# Designing a minibinder for a Nocardiaceae anti-sigma factor

Target, the anti-sigma factor: MTTLPTDLHAGSTIPTLACIRVRAAADQLSTLRGMTCNIAYNHGFDVDGVADLELAIDEAASMLIALAAPGTDITCTFTAPENALRIAVSAISTAEQPAGKSSFSWFVLESLTDHAELDVVRQGAIAYIGTDDAPRRDATNAATVTVTLQKNLLQRPE

Starting binder: MLVKPEKLADNRYYFELDNGTRFIASSDDDDDDNSITIEIIILSPSVDYDTATAILDIARAFRDL

Predicted complex (target, then binder):
Amino acid sequence: MTTLPTDLHAGSTIPTLACIRVRAAADQLSTLRGMTCNIAYNHGFDVDGVADLELAIDEAASMLIALAAPGTDITCTFTAPENALRIAVSAISTAEQPAGKSSFSWFVLESLTDHAELDVVRQGAIAYIGTDDAPRRDATNAATVTVTLQKNLLQRPE
Amino acid sequence: MLVKPEKLADNRYYFELDNGTRFIASSDDDDDDNSITIEIIILSPSVDYDTATAILDIARAFRDL
């Protein structure tokens, strides 16, 4: 009903294939690789594409584990834009300067995928500073760091 | 691999596999259209490759209920 043309609607709604949450710890990397392999294979990637995505999730998750606030989780969201797989890996970080795009890890991510993006969003709800004895100072200085990777399929007939 | 589900809420189940792996799977059908999202929370340390694949297969089968 809005003013947008409806005949260009393809790809405007991006389906979510899965959302996976694990502890931000190195012992979870094998879990993320296995799930990425399964999802990528079912999404139509060949063995080389699956291998690239396994390496990419391993590198992105490792980067975020190093940034993650202790005791927090990493969330991996798999979405299916047109003829592609998109993986958004998110962590909560209390680091003063979360990692930027100039690292060697970022170069690796860009070599394994078609697009890599870094997004840092400061928490919107920093207003609560505890009036109790509860230790909540780290939560008020937190940011959500998201690495978004996308790898395109060649063709998806039918 | 044996599955022992326990209902936590509407569309949210706890699973414990006979190898000791524990996870929560939920489906969210409150999206804009009929898209159903699988959300999986891994509760176990270190899950091997074959178990990770089994978790996804179980979650997909659960979603289709």

All structures and binding effects here are computed, not measured.

## The binder's loop and its neighbours

Candidate 1. The binder's loop residue Pro45 grazes target Arg23, Asp27 and Gln28. Is Pro45Phe predicted to hold the target more firmly than the reference, meaning the best design so far?

Result: No, far less firmly. The model cannot place this binder reliably, so no contacts explain the loss. A bulky ring may fit poorly here.

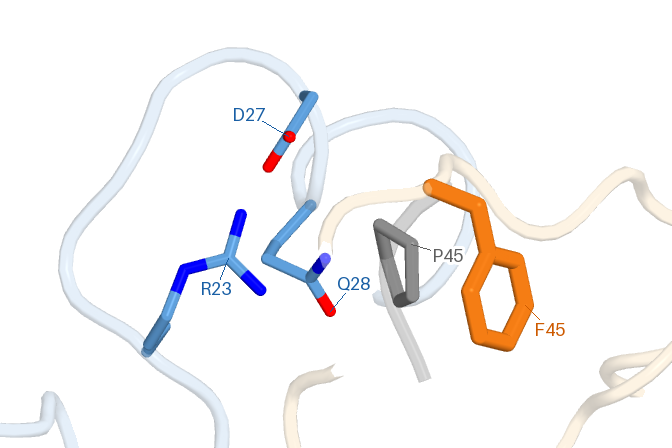
Pro45Phe near target Arg23, Asp27 and Gln28, with the old side chain gray, the new one orange and target residues blue. Only one of the repeated predictions is pictured each time, with dashes for its possible hydrogen bonds; a bond that most other predictions lack is treated as absent in the text.

Candidate 2. Binder Ile42 pairs backbones with target Arg21 and rests on Val22, Thr31 and Met35. Binder Val47 hydrogen-bonds to target Ser30 and Thr31, and binder Arg60 to target Asn38. Does predicted binding get worse or better with Ile42Leu, Val47Gln and Arg60Gln?

Result: Worse, most likely. Leu42 keeps those contacts, but both glutamines lose their predecessors' hydrogen bonds, a plausible cause.

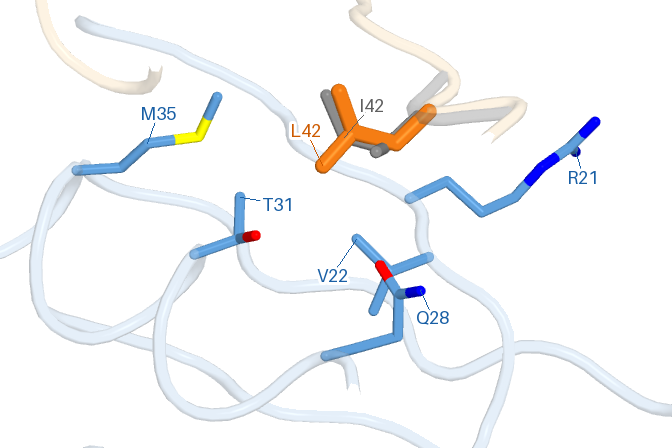
Ile42Leu near target Arg21, Val22, Thr31 and Met35, with the old binder laid onto the new pose.

Candidate 3. Does Pro45Asn, replacing the same lightly touching proline, improve predicted binding?

Result: Yes, greatly, and this becomes the reference. Asn45 gains a backbone hydrogen bond to target Gln28, and binder Ser46 settles against target Asp27. Replacing rigid proline with a small polar residue may let the loop fit better.

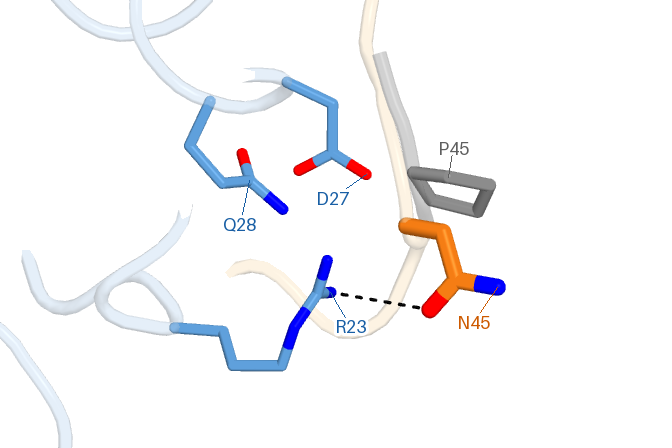
Pro45Asn near target Arg23, Asp27 and Gln28.

## The binder's pairing strand and helix

Candidate 4. On the binder's strand, Glu39 grazes target Cys19 and Ile41 leans on target Arg21. Its helix residue Tyr49 covers target Arg33, Gly34 and Cys37 and hydrogen-bonds to target Glu54. May I ask whether Glu39Phe, Ile41Asp and Tyr49Asn are bad news for predicted binding?

Result: Yes, bad news. Phe39 meets Cys19 and Asp41 forms a salt bridge with Arg21, but Asn49 only skims Gly34, and binder Asn45 loses its hydrogen bond. No single swap can be blamed.

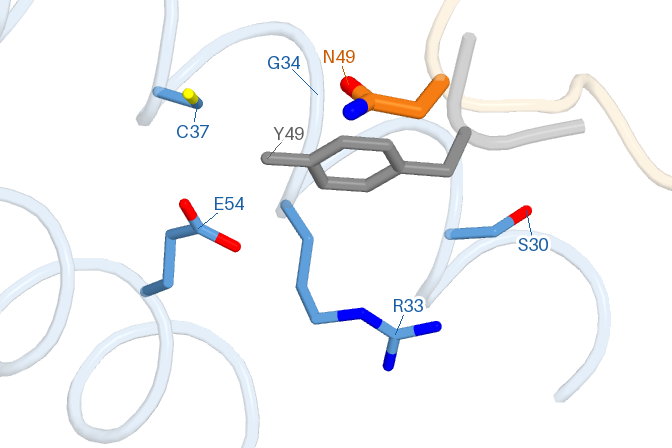
Tyr49Asn near target Arg33, Gly34, Cys37 and Glu54.

Candidate 5. Binder Ile38 touches target Ala18 and pairs backbones with Cys19. Binder Ile41 meets target Arg21, and binder Ala52 faces target Thr31 and Gly34. Would Ile38Lys, Ile41Val and Ala52Tyr together be expected to bind less well than the reference?

Result: Yes, far less well, with no dependable placement. Alanine lets helices approach closely, so tyrosine may be too large, though the other swaps could contribute.

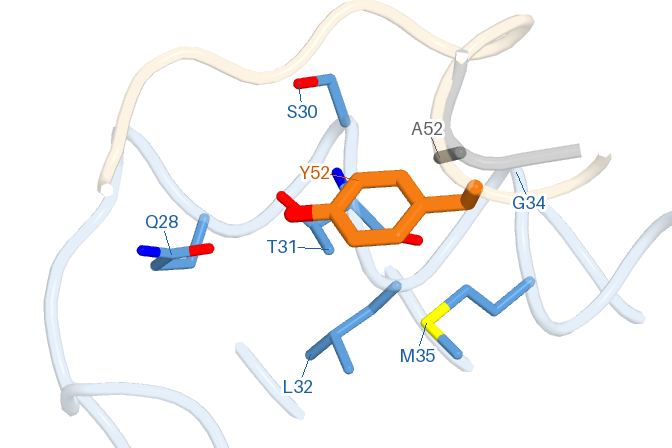
Ala52Tyr laid onto the earlier pose, near target Thr31, Gly34 and Met35.

## Along the target's helix

Candidate 6. In the binder's loops, Asp32 has no lasting target contact and Ser46 touches target Asp27. Binder Tyr49 still covers the target's helix. Do Asp32Pro, Ser46Gly and Tyr49Asn compromise predicted binding?

Result: They don't; they strengthen it, and all three enter the reference. Gly46 makes a backbone hydrogen bond to Asp27 and binder Ala52 reaches target Met35, although binder Asn45's bond and most of the tyrosine's contacts disappear. Glycine's flexibility may help, but its effect is not isolated.

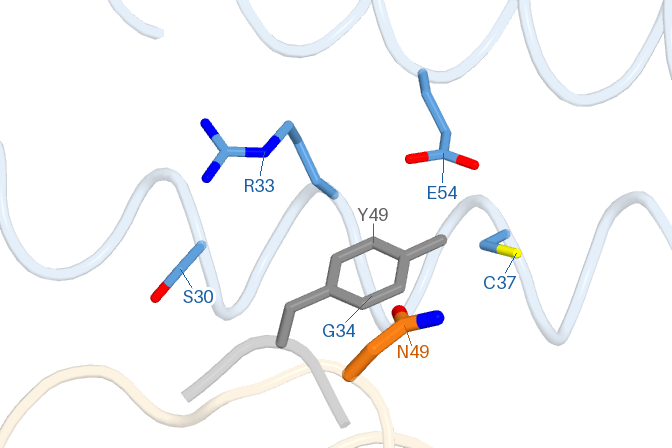
Tyr49Asn beside target Arg33, Gly34, Cys37 and Glu54.

Candidate 7. Binder Ser35 brushes target Pro15 and Thr16, and binder Asn49 skims target Gly34 and Cys37. Leu56, on the binder's helix, nestles against target Met35, Asn38 and Ile39. Are Ser35Asn, Asn49Tyr and Leu56Gln predicted to give a firmer hold?

Result: No, a much weaker one. Tyr49 regains its contacts, but Gln56 loses Met35, Asn35 makes no lasting contact, and binder Gly46 loses its bond. Polar glutamine probably suits this hydrophobic patch poorly.

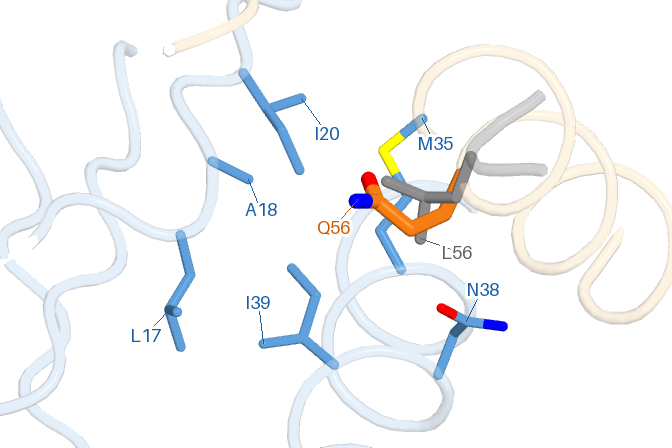
Leu56Gln near target Met35, Asn38 and Ile39.

Candidate 8. Binder Ile41 lies against target Arg21, while binder Gly46 and Arg60 hydrogen-bond to target Asp27 and Asn38 respectively. Is modelled binding worse or better with Ile41Thr, Gly46Ala and Arg60Leu?

Result: Much worse, most likely. Thr41 and Ala46 still touch their partners, but both hydrogen bonds vanish, which may explain the drop.

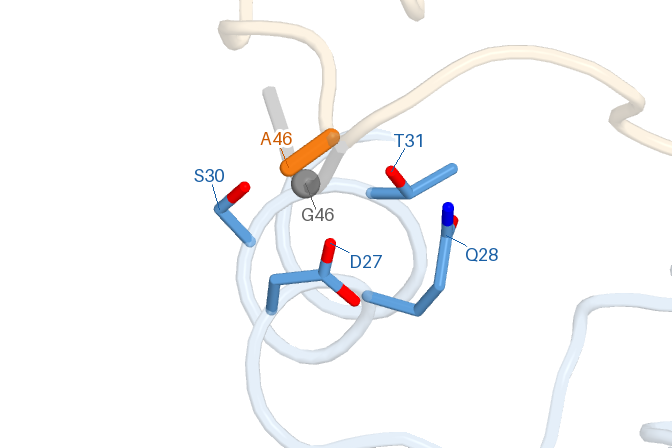
Gly46Ala near target Asp27 and Gln28.

Candidate 9. Binder Pro32 has no stable target contact, while binder Ser44 and Gly46 make backbone hydrogen bonds to target Gln28 and Asp27 respectively. Do Pro32Asp, Ser44Asp and Gly46Ser represent a predicted improvement?

Result: No, a large regression. Asp44 and Ser46 stay near the target but lose both bonds, again suggesting that the loop's exact shape matters.

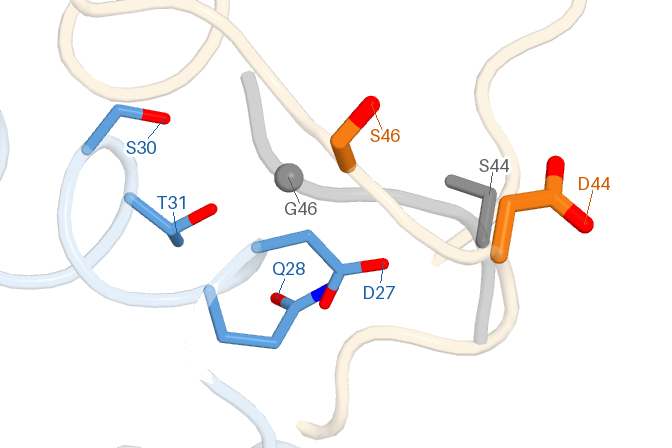
Gly46Ser and Ser44Asp near target Asp27 and Gln28.

Candidate 10. Binder Val47 bonds to target Ser30 and Thr31, binder Asn49 skims target Gly34 and Cys37, and binder Ile55 rests on target Met35. Are Val47Ile, Asn49Asp and Ile55Glu bad news for computed binding?

Result: Yes, very bad news, and no reliable complex emerges. Placing a charge against hydrophobic Met35 is one possible cause.

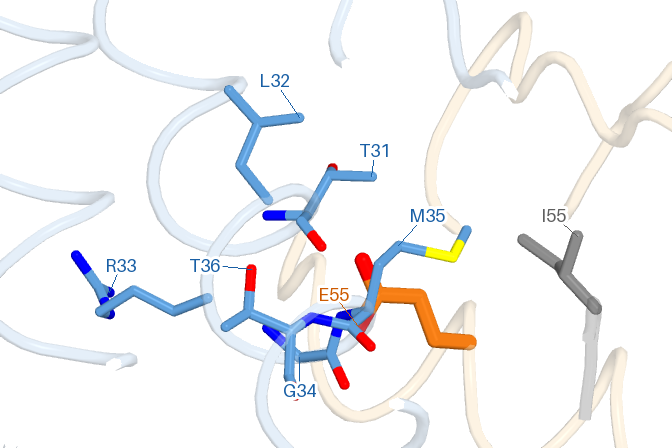
Ile55Glu laid onto the earlier pose, near target Thr31, Gly34 and Met35.

Candidate 11. Ala54, on the binder's helix, makes no lasting target contact. Would the Ala54Glu variant be expected to bind less well?

Result: No, about as well, and the reference stands. The glutamate also stays clear of the target, presumably facing solvent.

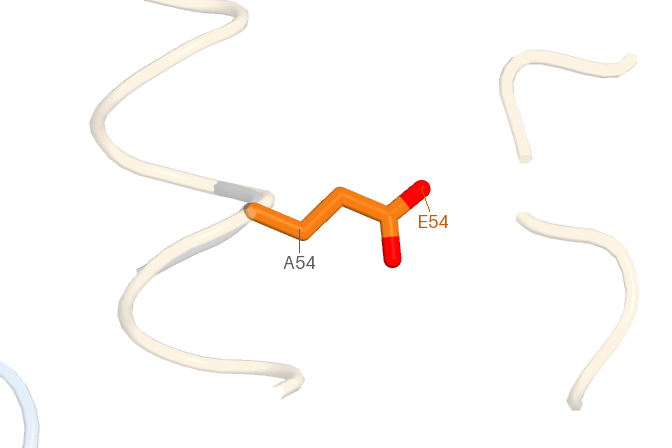
Ala54Glu, with no target residue close enough to draw.

## Strand pairing and the adjoining packing

Candidate 12. Binder Ile38 touches target Ala18 and pairs backbones with Cys19. Does Ile38Leu compromise predicted binding?

Result: No, binding is about the same, and the swap is not kept. Leucine, similarly sized and hydrophobic, preserves both contacts.

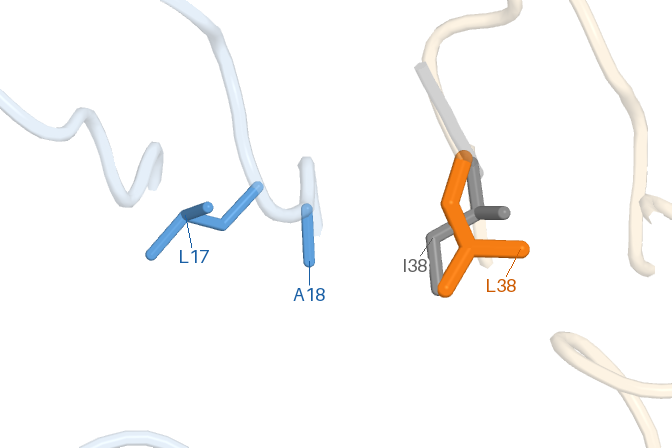
Ile38Leu near target Leu17 and Ala18.

Candidate 13. Pro5, in the binder's first strand, has no lasting target contact. Binder Thr37 rests on target Thr16, and binder Ile38 meets target Ala18 and Cys19. Are Pro5Ala, Thr37Ala and Ile38Leu predicted to grip the target more firmly?

Result: Yes, more firmly, and all three join the reference. Ala37 and Leu38 keep the old contacts, binder Ile40 gains packing against target Ile20, and binder Val47 adds a backbone-to-backbone bond with target Thr31. Since Ile38Leu alone was neutral, one or both alanines, or the combination, may subtly reseat the binder.

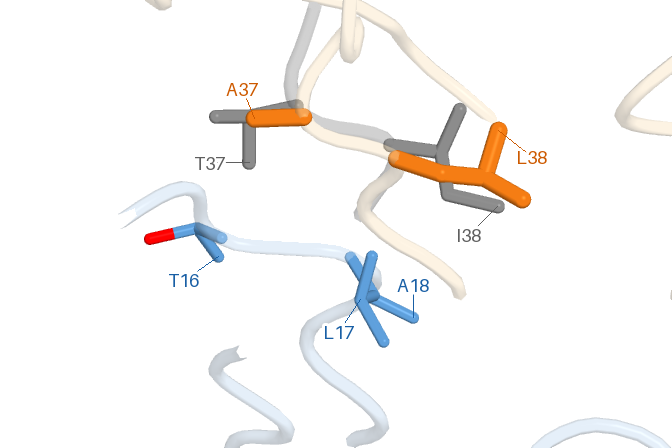
Ile38Leu and Thr37Ala near target Thr16, Leu17 and Ala18.

Candidate 14. Binder Ile40 pairs with target Cys19 and Arg21 and touches Ile20. Binder Leu56 covers target Met35, Asn38 and Ile39, and binder Arg60 bonds to that asparagine. Does predicted binding get worse or better with Ile40Val, Leu56Asn and Arg60Leu?

Result: Far worse, most likely. Without a trustworthy placement, lost hydrophobic packing and hydrogen bonding are only suspected causes.

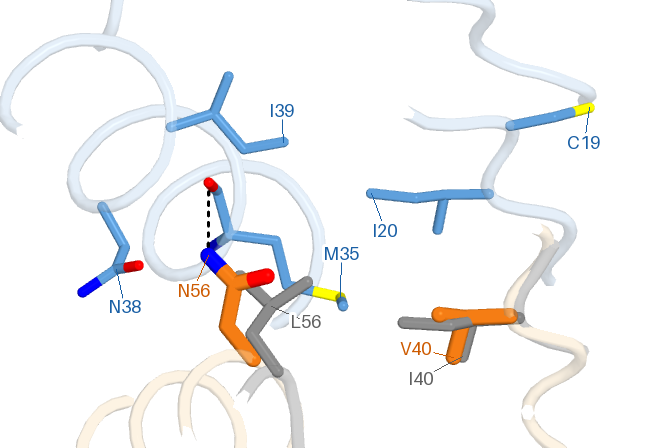
Leu56Asn and Ile40Val near target Cys19, Ile20, Met35, Asn38 and Ile39.

Candidate 15. Binder Leu38 meets target Ala18 and Cys19, binder Val47 bonds to target Ser30 and Thr31, and binder Ala52 sits against target Gly34 and Met35. Do Leu38Phe, Val47Thr and Ala52Arg improve modelled binding?

Result: No, they bring a large regression, with no convincing bound arrangement. Crowding at binder position 52 is plausible but unproven.

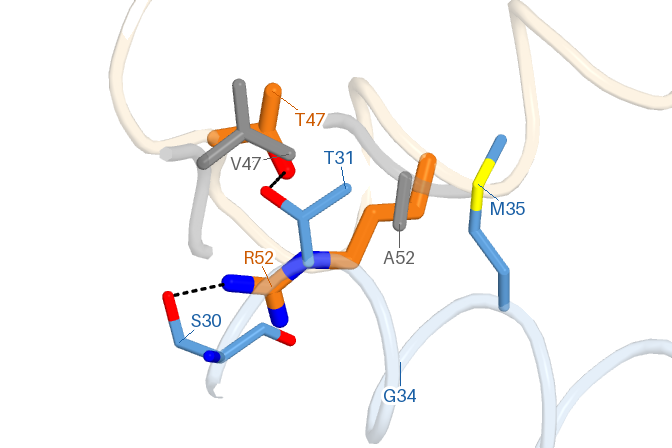
Ala52Arg and Val47Thr near target Ser30, Thr31, Gly34 and Met35.

Candidate 16. The binder's loop residue Ile36 grazes target Thr16, its Ile41 meets target Arg21, and its Ala52 faces target Gly34 and Met35. Are Ile36Val, Ile41Tyr and Ala52Thr bad news for predicted binding?

Result: Yes, very bad news. Val36 loses touch, Tyr41 keeps Arg21, and Thr52 adds target Thr31, while binder Val47 loses its backbone-to-backbone bond there. These modest changes hardly explain the drop, though branched threonine may push the helices apart.

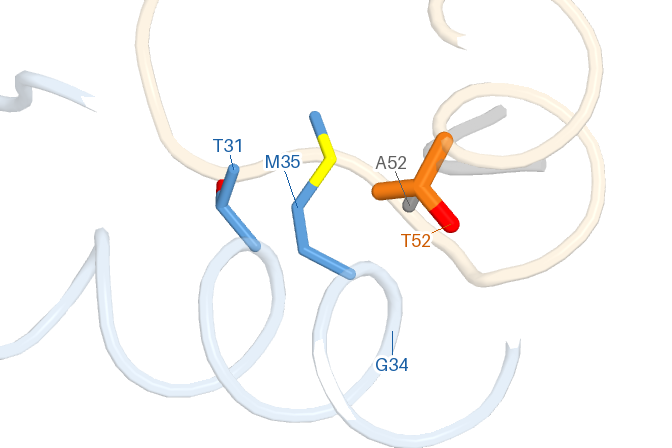
Ala52Thr near target Thr31, Gly34 and Met35.

## The whole interface

Candidate 13 is the best design, predicted to bind far better than the start through a confidently modelled interface. It carries Pro5Ala, Asp32Pro, Thr37Ala, Ile38Leu, Pro45Asn, Ser46Gly and Tyr49Asn.

Final binder: MLVKAEKLADNRYYFELDNGTRFIASSDDDDPDNSIALEIIILSNGVDNDTATAILDIARAFRDL

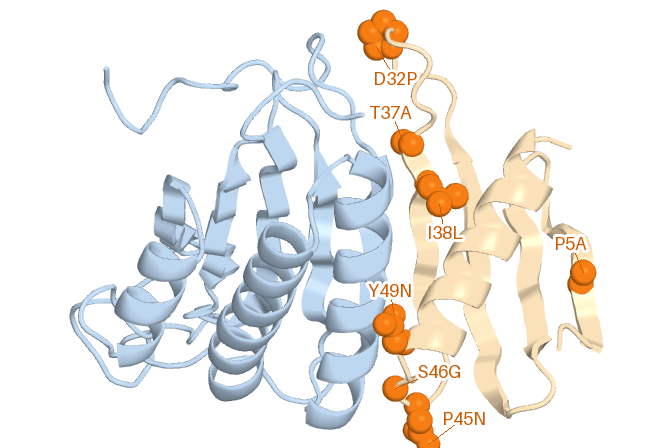
The final complex, with the target pale blue, the binder pale orange and changed side chains as orange spheres.

The predictions favor a binder strand that pairs with target Cys19 and Arg21, carrying leucine or isoleucine at 38 and isoleucines at 40 to 42. In the binder's loop they favor Ser44, Gly46 and Val47, hydrogen-bonded to target Asp27, Gln28, Ser30 and Thr31, along with Asn45, the only gain traced to a single swap. On its helix they favor small Ala52 opposite target Gly34, hydrophobic Ile55 and Leu56 against target Met35, and Arg60 reaching target Asn38.

They disfavor phenylalanine at binder position 45. Less certainly, because those swaps came in groups, they also disfavor bulk at 52, polar residues at 55 or 56, and replacing Gly46, Val47 or Arg60.